# Changing a nanobody's interface with a bacterial 4Fe-4S binding protein

The target was a bacterial 4Fe-4S binding protein, possibly a single domain of it.

Target sequence: MTYLFGGDQPVTTTKPLDFGITEVLAYRCTGCAICVQSCPNDVIRMKGGKASIRYPEDCAACFLCVEDCPREAISIGLRPV

Starting nanobody, numbered sequentially like the target: QVQLQESGGGLVQPGGSLRLSCAASGSISDALYAGWYRQPPGKQREWVATIRSNGKLYYADSVKGRFAISRDNAKNTVYLQMNDLKPEDTAVYYCNAGWPYYVSWGQGTQVTVSS

A model of the two together, with the target as the first chain:
Amino acid sequence: MTYLFGGDQPVTTTKPLDFGITEVLAYRCTGCAICVQSCPNDVIRMKGGKASIRYPEDCAACFLCVEDCPREAISIGLRPV
Amino acid sequence: QVQLQESGGGLVQPGGSLRLSCAASGSISDALYAGWYRQPPGKQREWVATIRSNGKLYYADSVKGRFAISRDNAKNTVYLQMNDLKPEDTAVYYCNAGWPYYVSWGQGTQVTVSS
Repeated sequence: MTYLFGGDQPVTTTKPLDFGITEVLAYRCTGCAICVQSCPNDVIRMKGGKASIRYPEDCAACFLCVEDCPREAISIGLRPV
Repeated sequence: QVQLQESGGGLVQPGGSLRLSCAASGSISDALYAGWYRQPPGKQREWVATIRSNGKLYYADSVKGRFAISRDNAKNTVYLQMNDLKPEDTAVYYCNAGWPYYVSWGQGTQVTVSS
């Protein structure tokens, strides 16, 4: 949903990493929202009943979403900006 | 909020070693992850390594076999052991850790690998 903790944090000033979340495979995603709840960098939102990458620039390559997804729907890799 | 501070950077010859420390002002044992990142001169910040709370370790391909991330919860410190250093490892190195409701970044420490 929103920035529950400190919801006024700017989203635009950090430079993205060369590596991080790249894709949510919609056909694997069941909409369980585990990845949304788990991400400490608030990168993922629900959209249309599925996980959606909203703030990829904030990804810190922590591997939580990749490891926690029960359907293996999330890809991580090199992300040139 | 837990604050992070890197140390251990410096000038080293190719093939040398350094150990970076990331000291936390509070408990690191509750962090979901900690990681090391680097910014080479004039380049995009690069992911280097991640340690998960469950002990899993992840490394960028460019550092596999040369670098080792570790954590000492009693000292509230995350380490990056860097071996077989190369000129392309020259960068400012940053640590980061995440908790359920916030993340923290360190200020960075310079590593220079030069003949």

All structures and effects on binding described here were computed, and none was measured.

1. At first pass, Asp30→Ser seemed neutral for predicted binding. Neither side chain at this CDR1 position made steady contact with the target, so removing the negative charge probably had little to disturb. The starting design remained the current lead.

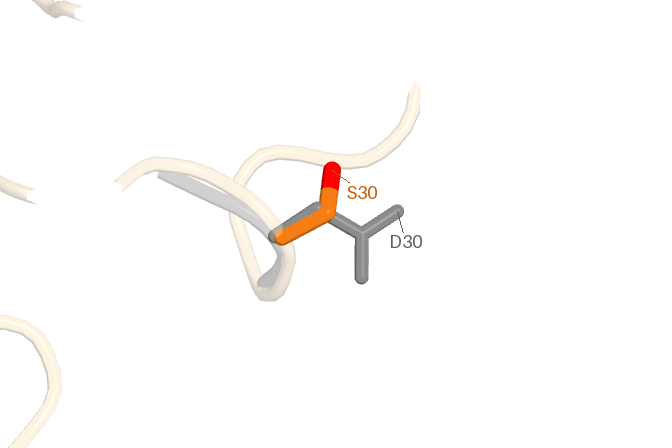
Asp30→Ser, with the old side chain gray and the new one orange; target residues, blue in these close-ups, are too distant to appear. Throughout, dashed lines are the polar contacts of just the one model drawn; only those that persist from model to model count as bonds in the text.

2. With Leu32→Tyr in CDR1 and Lys56→Arg in CDR2, predicted affinity stayed about where it was. Leu32 had rested against the target's Leu64, and the larger tyrosine also reached its Pro40. Arginine preserved the positive charge and the salt bridge to the target's Glu67, adding some packing there. The extra contact brought no clear benefit, and neither change was kept.

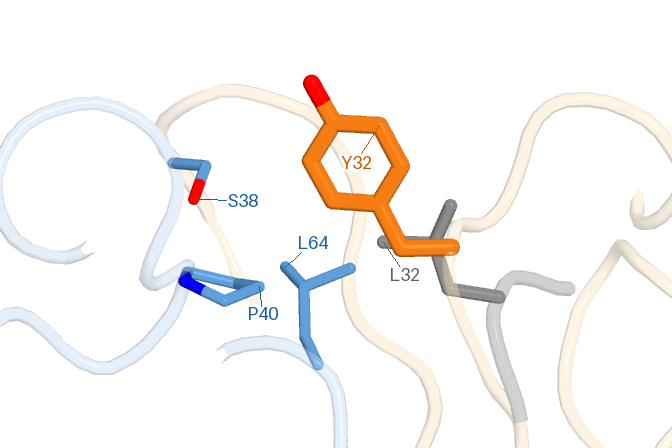
Leu32→Tyr beside the target's Ser38, Pro40 and Leu64.

3. Tyr58→Phe in CDR2 likely left complex formation unaffected, according to the prediction. Losing the hydroxyl removed a hydrogen bond to the target's Glu67, while the ring still lay against that residue and Phe63. The bond therefore looked dispensable in this setting. The current lead kept its tyrosine.

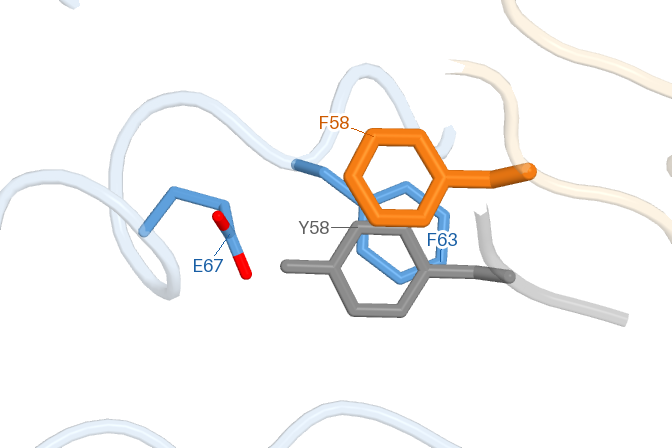
Tyr58→Phe with the target's Phe63 and Glu67.

4. With Tyr58→Asp in place, the binder's modelled hold on the target was essentially unchanged. Aspartate still touched the target's Phe63 but lost contact with Glu67. Meanwhile, the binder's Arg52 formed a salt bridge to Glu67 and gained contacts with Cys62 and Phe63, which may have compensated for the missing ring. The change was not carried forward.

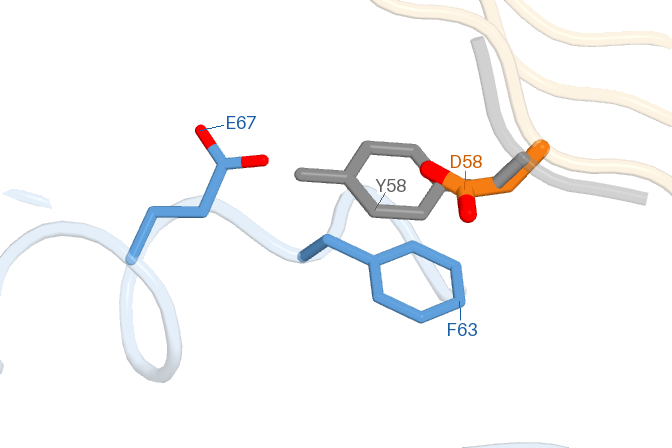
Tyr58→Asp with the target's Phe63 and Glu67.

5. A first look at Tyr102→His and Val103→Thr, both in CDR3, suggested a gain in predicted binding. Threonine is shaped much like valine but carries a hydroxyl, and it kept the packing against the target's Pro40 while adding a hydrogen bond to Asn41. Position 102 had no steady target contact before or after. The new bond was a tempting explanation, but a paired change could not establish it. This candidate became the current lead.

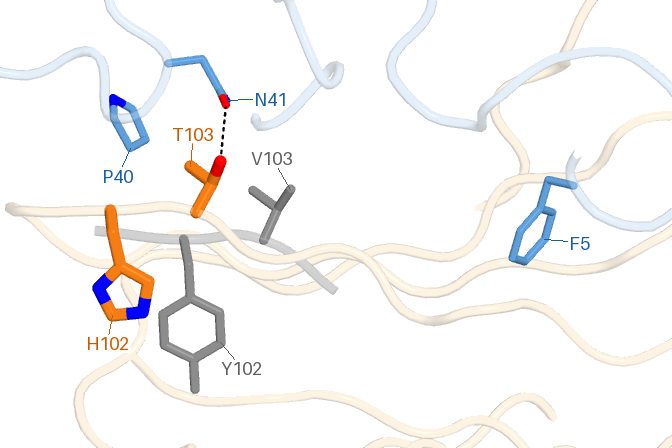
Val103→Thr and Tyr102→His near the target's Phe5, Pro40 and Asn41.

6. With Leu32→Phe, predicted affinity fell. In the current lead, Leu32 touched both Pro40 and Leu64 of the target, and phenylalanine did the same. The binder's Arg52 also switched its salt bridge from Asp68 to Glu67. These contacts did not explain the loss, and bulk alone was a poor explanation because tyrosine had been tolerated in candidate 2. Leucine stayed.

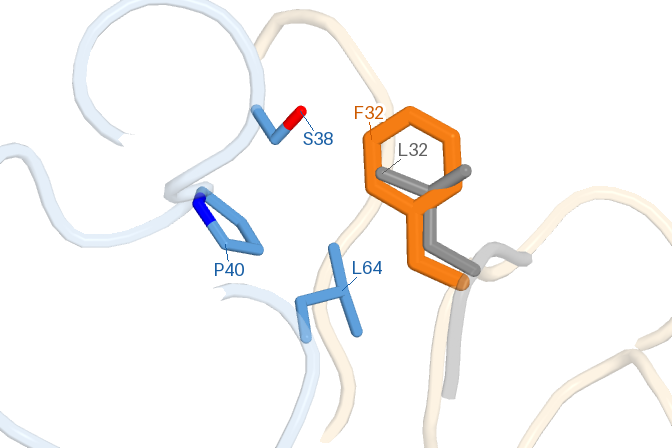
Leu32→Phe beside the target's Ser38, Pro40 and Leu64.

7. Together, Leu32→Glu, Tyr33→Ser, Arg52→Tyr and Gly98→Met likely disfavored complex formation strongly, and the prediction gave no reliable placement for the binder. In the current lead, Tyr33 of CDR1 lay against the target's Pro40, Ala60 and Cys62 and hydrogen-bonded to Asn41, a reach that serine lacks. The other changes put a charge at a nonpolar contact, removed the arginine that paired with Asp68, and added bulk where CDR3 grazed Pro40. Any of them could have contributed, and all were dropped.

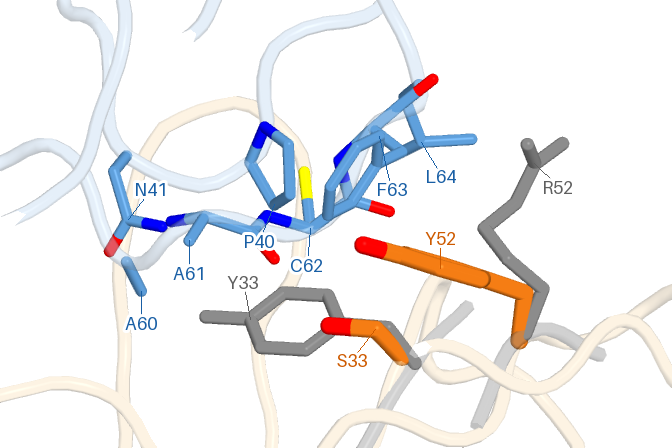
Arg52→Tyr and Tyr33→Ser overlaid on the current lead's pose, with the target's Pro40, Asn41 and Ala60 through Leu64.

8. Once Tyr33→Phe and Lys56→Tyr were present, the modelled hold loosened sharply, leaving no trustworthy arrangement of the complex. Phenylalanine lacks the hydroxyl with which Tyr33 could bond to the target's Asn41, and tyrosine cannot replace the salt bridge from Lys56 to Glu67. Both changes removed polar chemistry, but their effects could not be separated. The current lead stood.

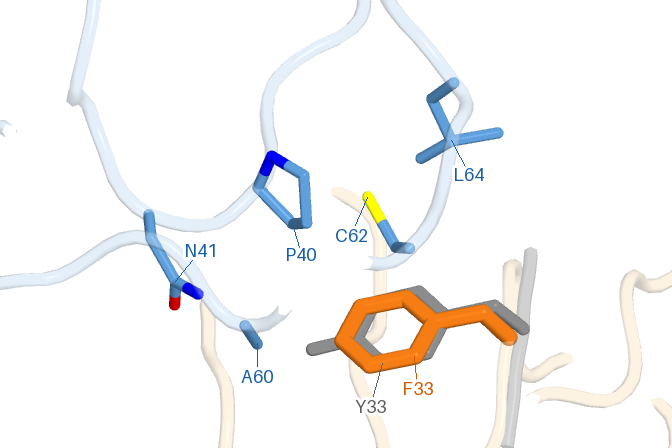
Tyr33→Phe among the target's Pro40, Asn41, Ala60, Cys62 and Leu64.

9. On a first reading, Asn96→Val at the base of CDR3 seemed to hurt predicted binding badly. Asparagine had only brushed the target's Ala60, and valine made no steady contact. Elsewhere, the binder's Tyr33 lost its hydrogen bond to Asn41, and its framework Gln44 lost those to the backbone of Pro16 and Leu17. A side chain branched so close to the backbone may have shifted the binder's seating, disturbing distant contacts. Valine was rejected.

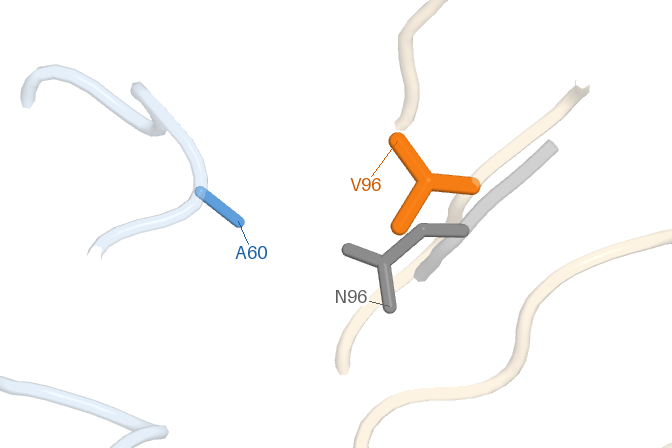
Asn96→Val near the target's Ala60.

10. With Asn54→His in CDR2, predicted affinity rose. Asparagine had made no steady target contact, whereas histidine hydrogen-bonded to Glu67. Its ring offers a donor with a little more reach, which plausibly suited that carboxylate. The binder's neighboring residues rearranged too: Arg52 moved its salt bridge from Asp68 to Glu67, and Lys56 lost its own. As the only change, His54 earned the credit, and the candidate became the current lead.

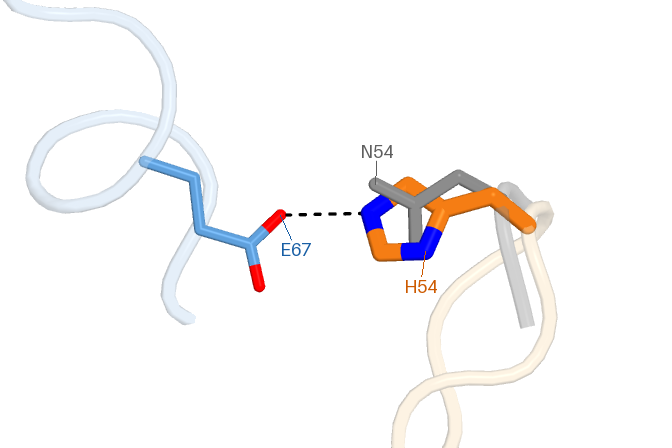
Asn54→His with the target's Glu67.

11. Thr103→Val likely made little difference to complex formation in the prediction. Valine packed against the target's Pro40 and Asn41 but could not keep threonine's hydrogen bond. That bond thus seemed unnecessary here, weakening the obvious explanation for candidate 5 and hinting at an indirect role for His102. The current lead retained threonine.

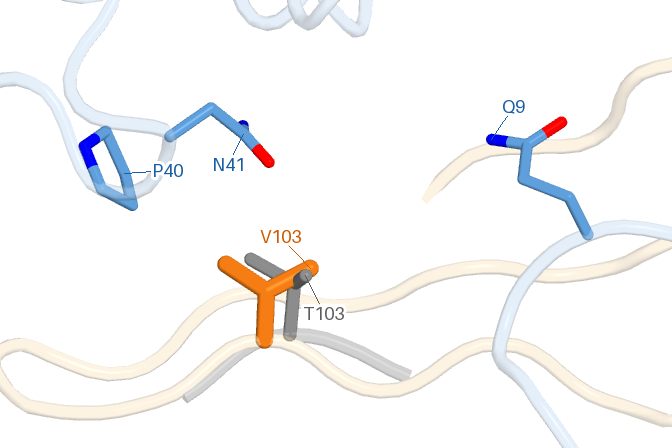
Thr103→Val near the target's Gln9, Pro40 and Asn41.

12. With Tyr33→Val present, the predicted hold weakened greatly, and the binder could not be placed with confidence. Tyrosine had spanned the target's Pro40, Ala60, Cys62 and Leu64 while bonding to Asn41. Valine is nonpolar but too short to cover that surface, and it has no hydroxyl. This lone change showed how much the modelled complex depended on Tyr33, which was kept.

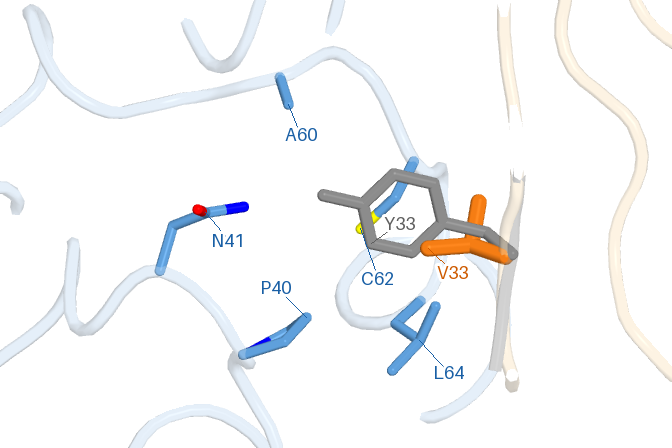
Tyr33→Val overlaid on the current lead's pose, with the target's Pro40, Asn41, Ala60, Cys62 and Leu64.

13. An initial look at Leu32→Arg and Arg52→Ala suggested a large drop in predicted binding. Arg32 still touched the target's Leu64 but traded Pro40 for Ser38, bonding to its backbone. Ala52 only grazed Cys62 and Glu67, giving up arginine's salt bridge and its packing on Leu64. The binder's His54 also lost its bond to Glu67. Weaker engagement of that glutamate was a plausible cause, although neither change was tested alone. Both were discarded.

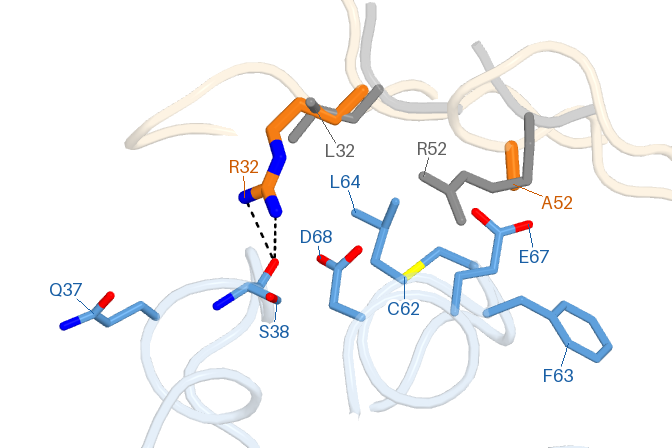
Leu32→Arg and Arg52→Ala with target residues including Ser38, Cys62, Leu64, Glu67 and Asp68.

14. With Leu32→Ile, Leu57→Ile, Asn96→Gly and Thr103→Val, predicted affinity increased. Ile32 kept leucine's contacts with the target's Pro40 and Leu64, while position 57 in CDR2 still had no steady contact. Val103 stayed against Pro40 without the bond to Asn41. Gly96 no longer brushed Ala60, and the binder's framework Trp105 now packed there, perhaps using the vacated space. No single change could be credited, and all four entered the current lead.

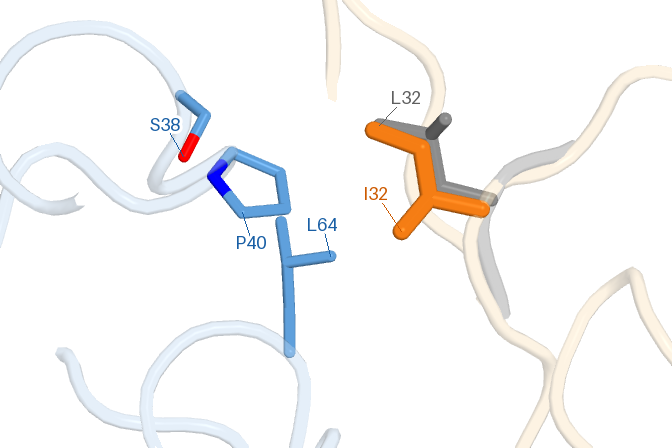
Leu32→Ile beside the target's Ser38, Pro40 and Leu64.

15. Ile32→Leu, His54→Asn, Ile57→Leu and Gly96→Asn, all returns to starting residues, likely disfavored complex formation by a wide margin in the prediction. Contacts at position 32 were unchanged, and position 57 still had none. At the target's Glu67, the hydrogen bond from position 54 and the packing from Arg52 disappeared, although Lys56 regained its salt bridge. Asn96 again grazed Ala60, and Trp105 lost its contact there. This agreed with the earlier gains without apportioning them, and the current lead stood.

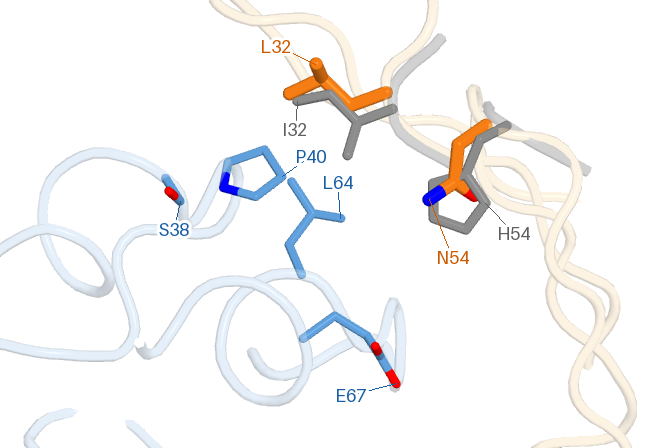
Ile32→Leu and His54→Asn with the target's Ser38, Pro40, Leu64 and Glu67.

16. When Ile32→Val and Tyr58→Leu were present, the modelled hold slackened considerably. The shorter Val32 touched the target's Leu64 but no longer Pro40. Leu58 kept contact with Phe63 but lost the hydrogen bond to Glu67, and the binder's Arg52 stopped packing against that glutamate. Since position 58 had tolerated losing this bond before, suspicion fell somewhat on Val32, though the surrounding sequence now differed. Neither change was kept.

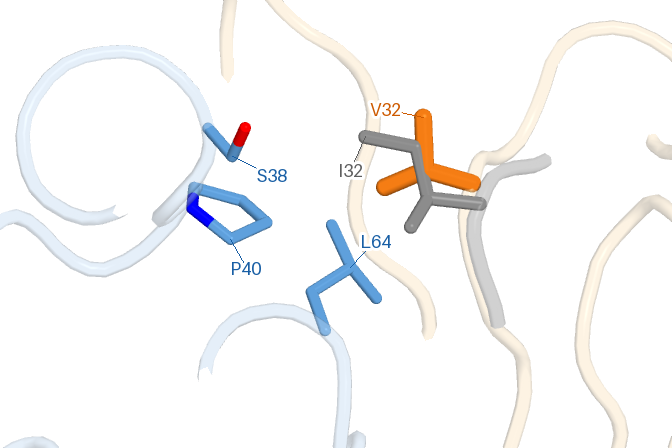
Ile32→Val beside the target's Ser38, Pro40 and Leu64.

17. On first inspection, Gly98→Met in CDR3 seemed very damaging to predicted binding, and no dependable pose emerged. Glycine had made no steady contact in the current lead, but it lay near the target's Pro40. Methionine may have crowded that space or restricted a backbone shape that glycine allowed. This change might also have been enough to undo candidate 7. Glycine stayed.

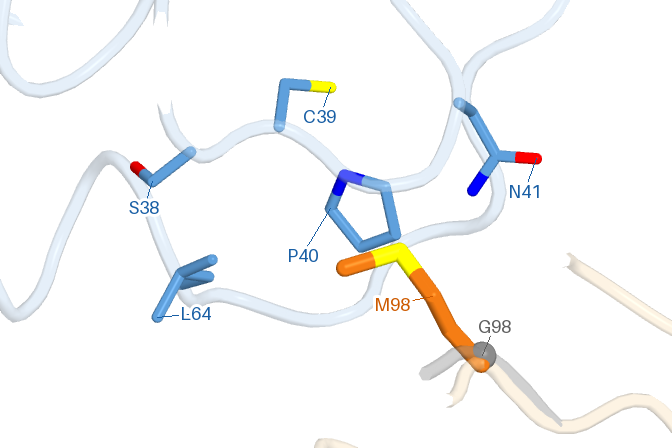
Gly98→Met overlaid on the current lead's pose, near the target's Ser38 through Asn41 and Leu64.

18. With Ile32→Val, Tyr33→Arg, Thr50→Ile and His54→Gly, predicted affinity fell steeply, and the binder's position became uncertain. Arginine put a flexible, charged chain where tyrosine had covered a largely nonpolar patch, and valine shortened the neighboring side chain. In CDR2, isoleucine removed the threonine hydroxyl that could bond to the target's Ala61 backbone, while glycine removed histidine's reach to Glu67. Blame could not be divided, and none was carried forward.

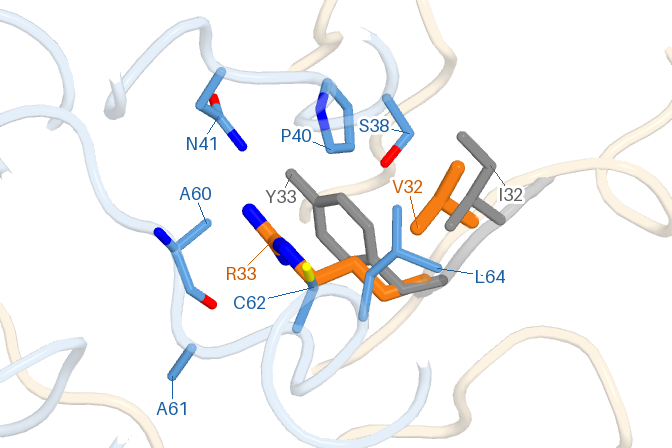
Tyr33→Arg and Ile32→Val overlaid on the current lead's pose, with target residues including Pro40, Asn41, Ala60, Cys62 and Leu64.

Candidate 14 was the best design overall, with a confidently modelled interface and far better predicted binding than the start. It carried Leu32→Ile, Asn54→His, Leu57→Ile, Asn96→Gly and Tyr102→His, with position 103 back at its original valine.

Final sequence: QVQLQESGGGLVQPGGSLRLSCAASGSISDAIYAGWYRQPPGKQREWVATIRSHGKIYYADSVKGRFAISRDNAKNTVYLQMNDLKPEDTAVYYCGAGWPYHVSWGQGTQVTVSS

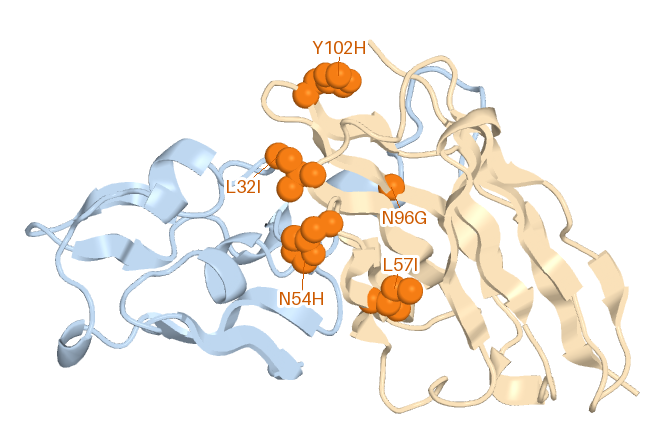
The final complex, with the target pale blue, the binder pale orange and side chains that differ from the start shown as orange spheres.

For this target, the predictions favored covering the patch around Pro40, Ala60, Cys62 and Leu64. The binder's Tyr33 did much of that while bonding to Asn41, supported by isoleucine or leucine at 32 and valine or threonine at 103. The target's Glu67 was best met by a positive charge and a hydrogen-bond donor, supplied by Arg52 and His54. Position 58, beside the target's Phe63, appeared more forgiving.

The binder's framework also carried the modelled interface. Tyr37 and Trp47 provided aromatic packing against the target's Leu17, Phe19, Ala60, Ala61 and Phe63, while Gln44, Arg45 and Trp47 hydrogen-bonded along its Lys15 to Asp18 stretch. These residues were never varied, so their requirements remained untested. Thr50, which bonded to the Ala61 backbone, was changed only in a group.

The predictions favored glycine at binder position 98 and, less certainly, at 96. They argued against replacing Tyr33 and against Phe32, Val96 and Met98, and the combined changes gave reason for caution about shortening position 32 or removing Arg52.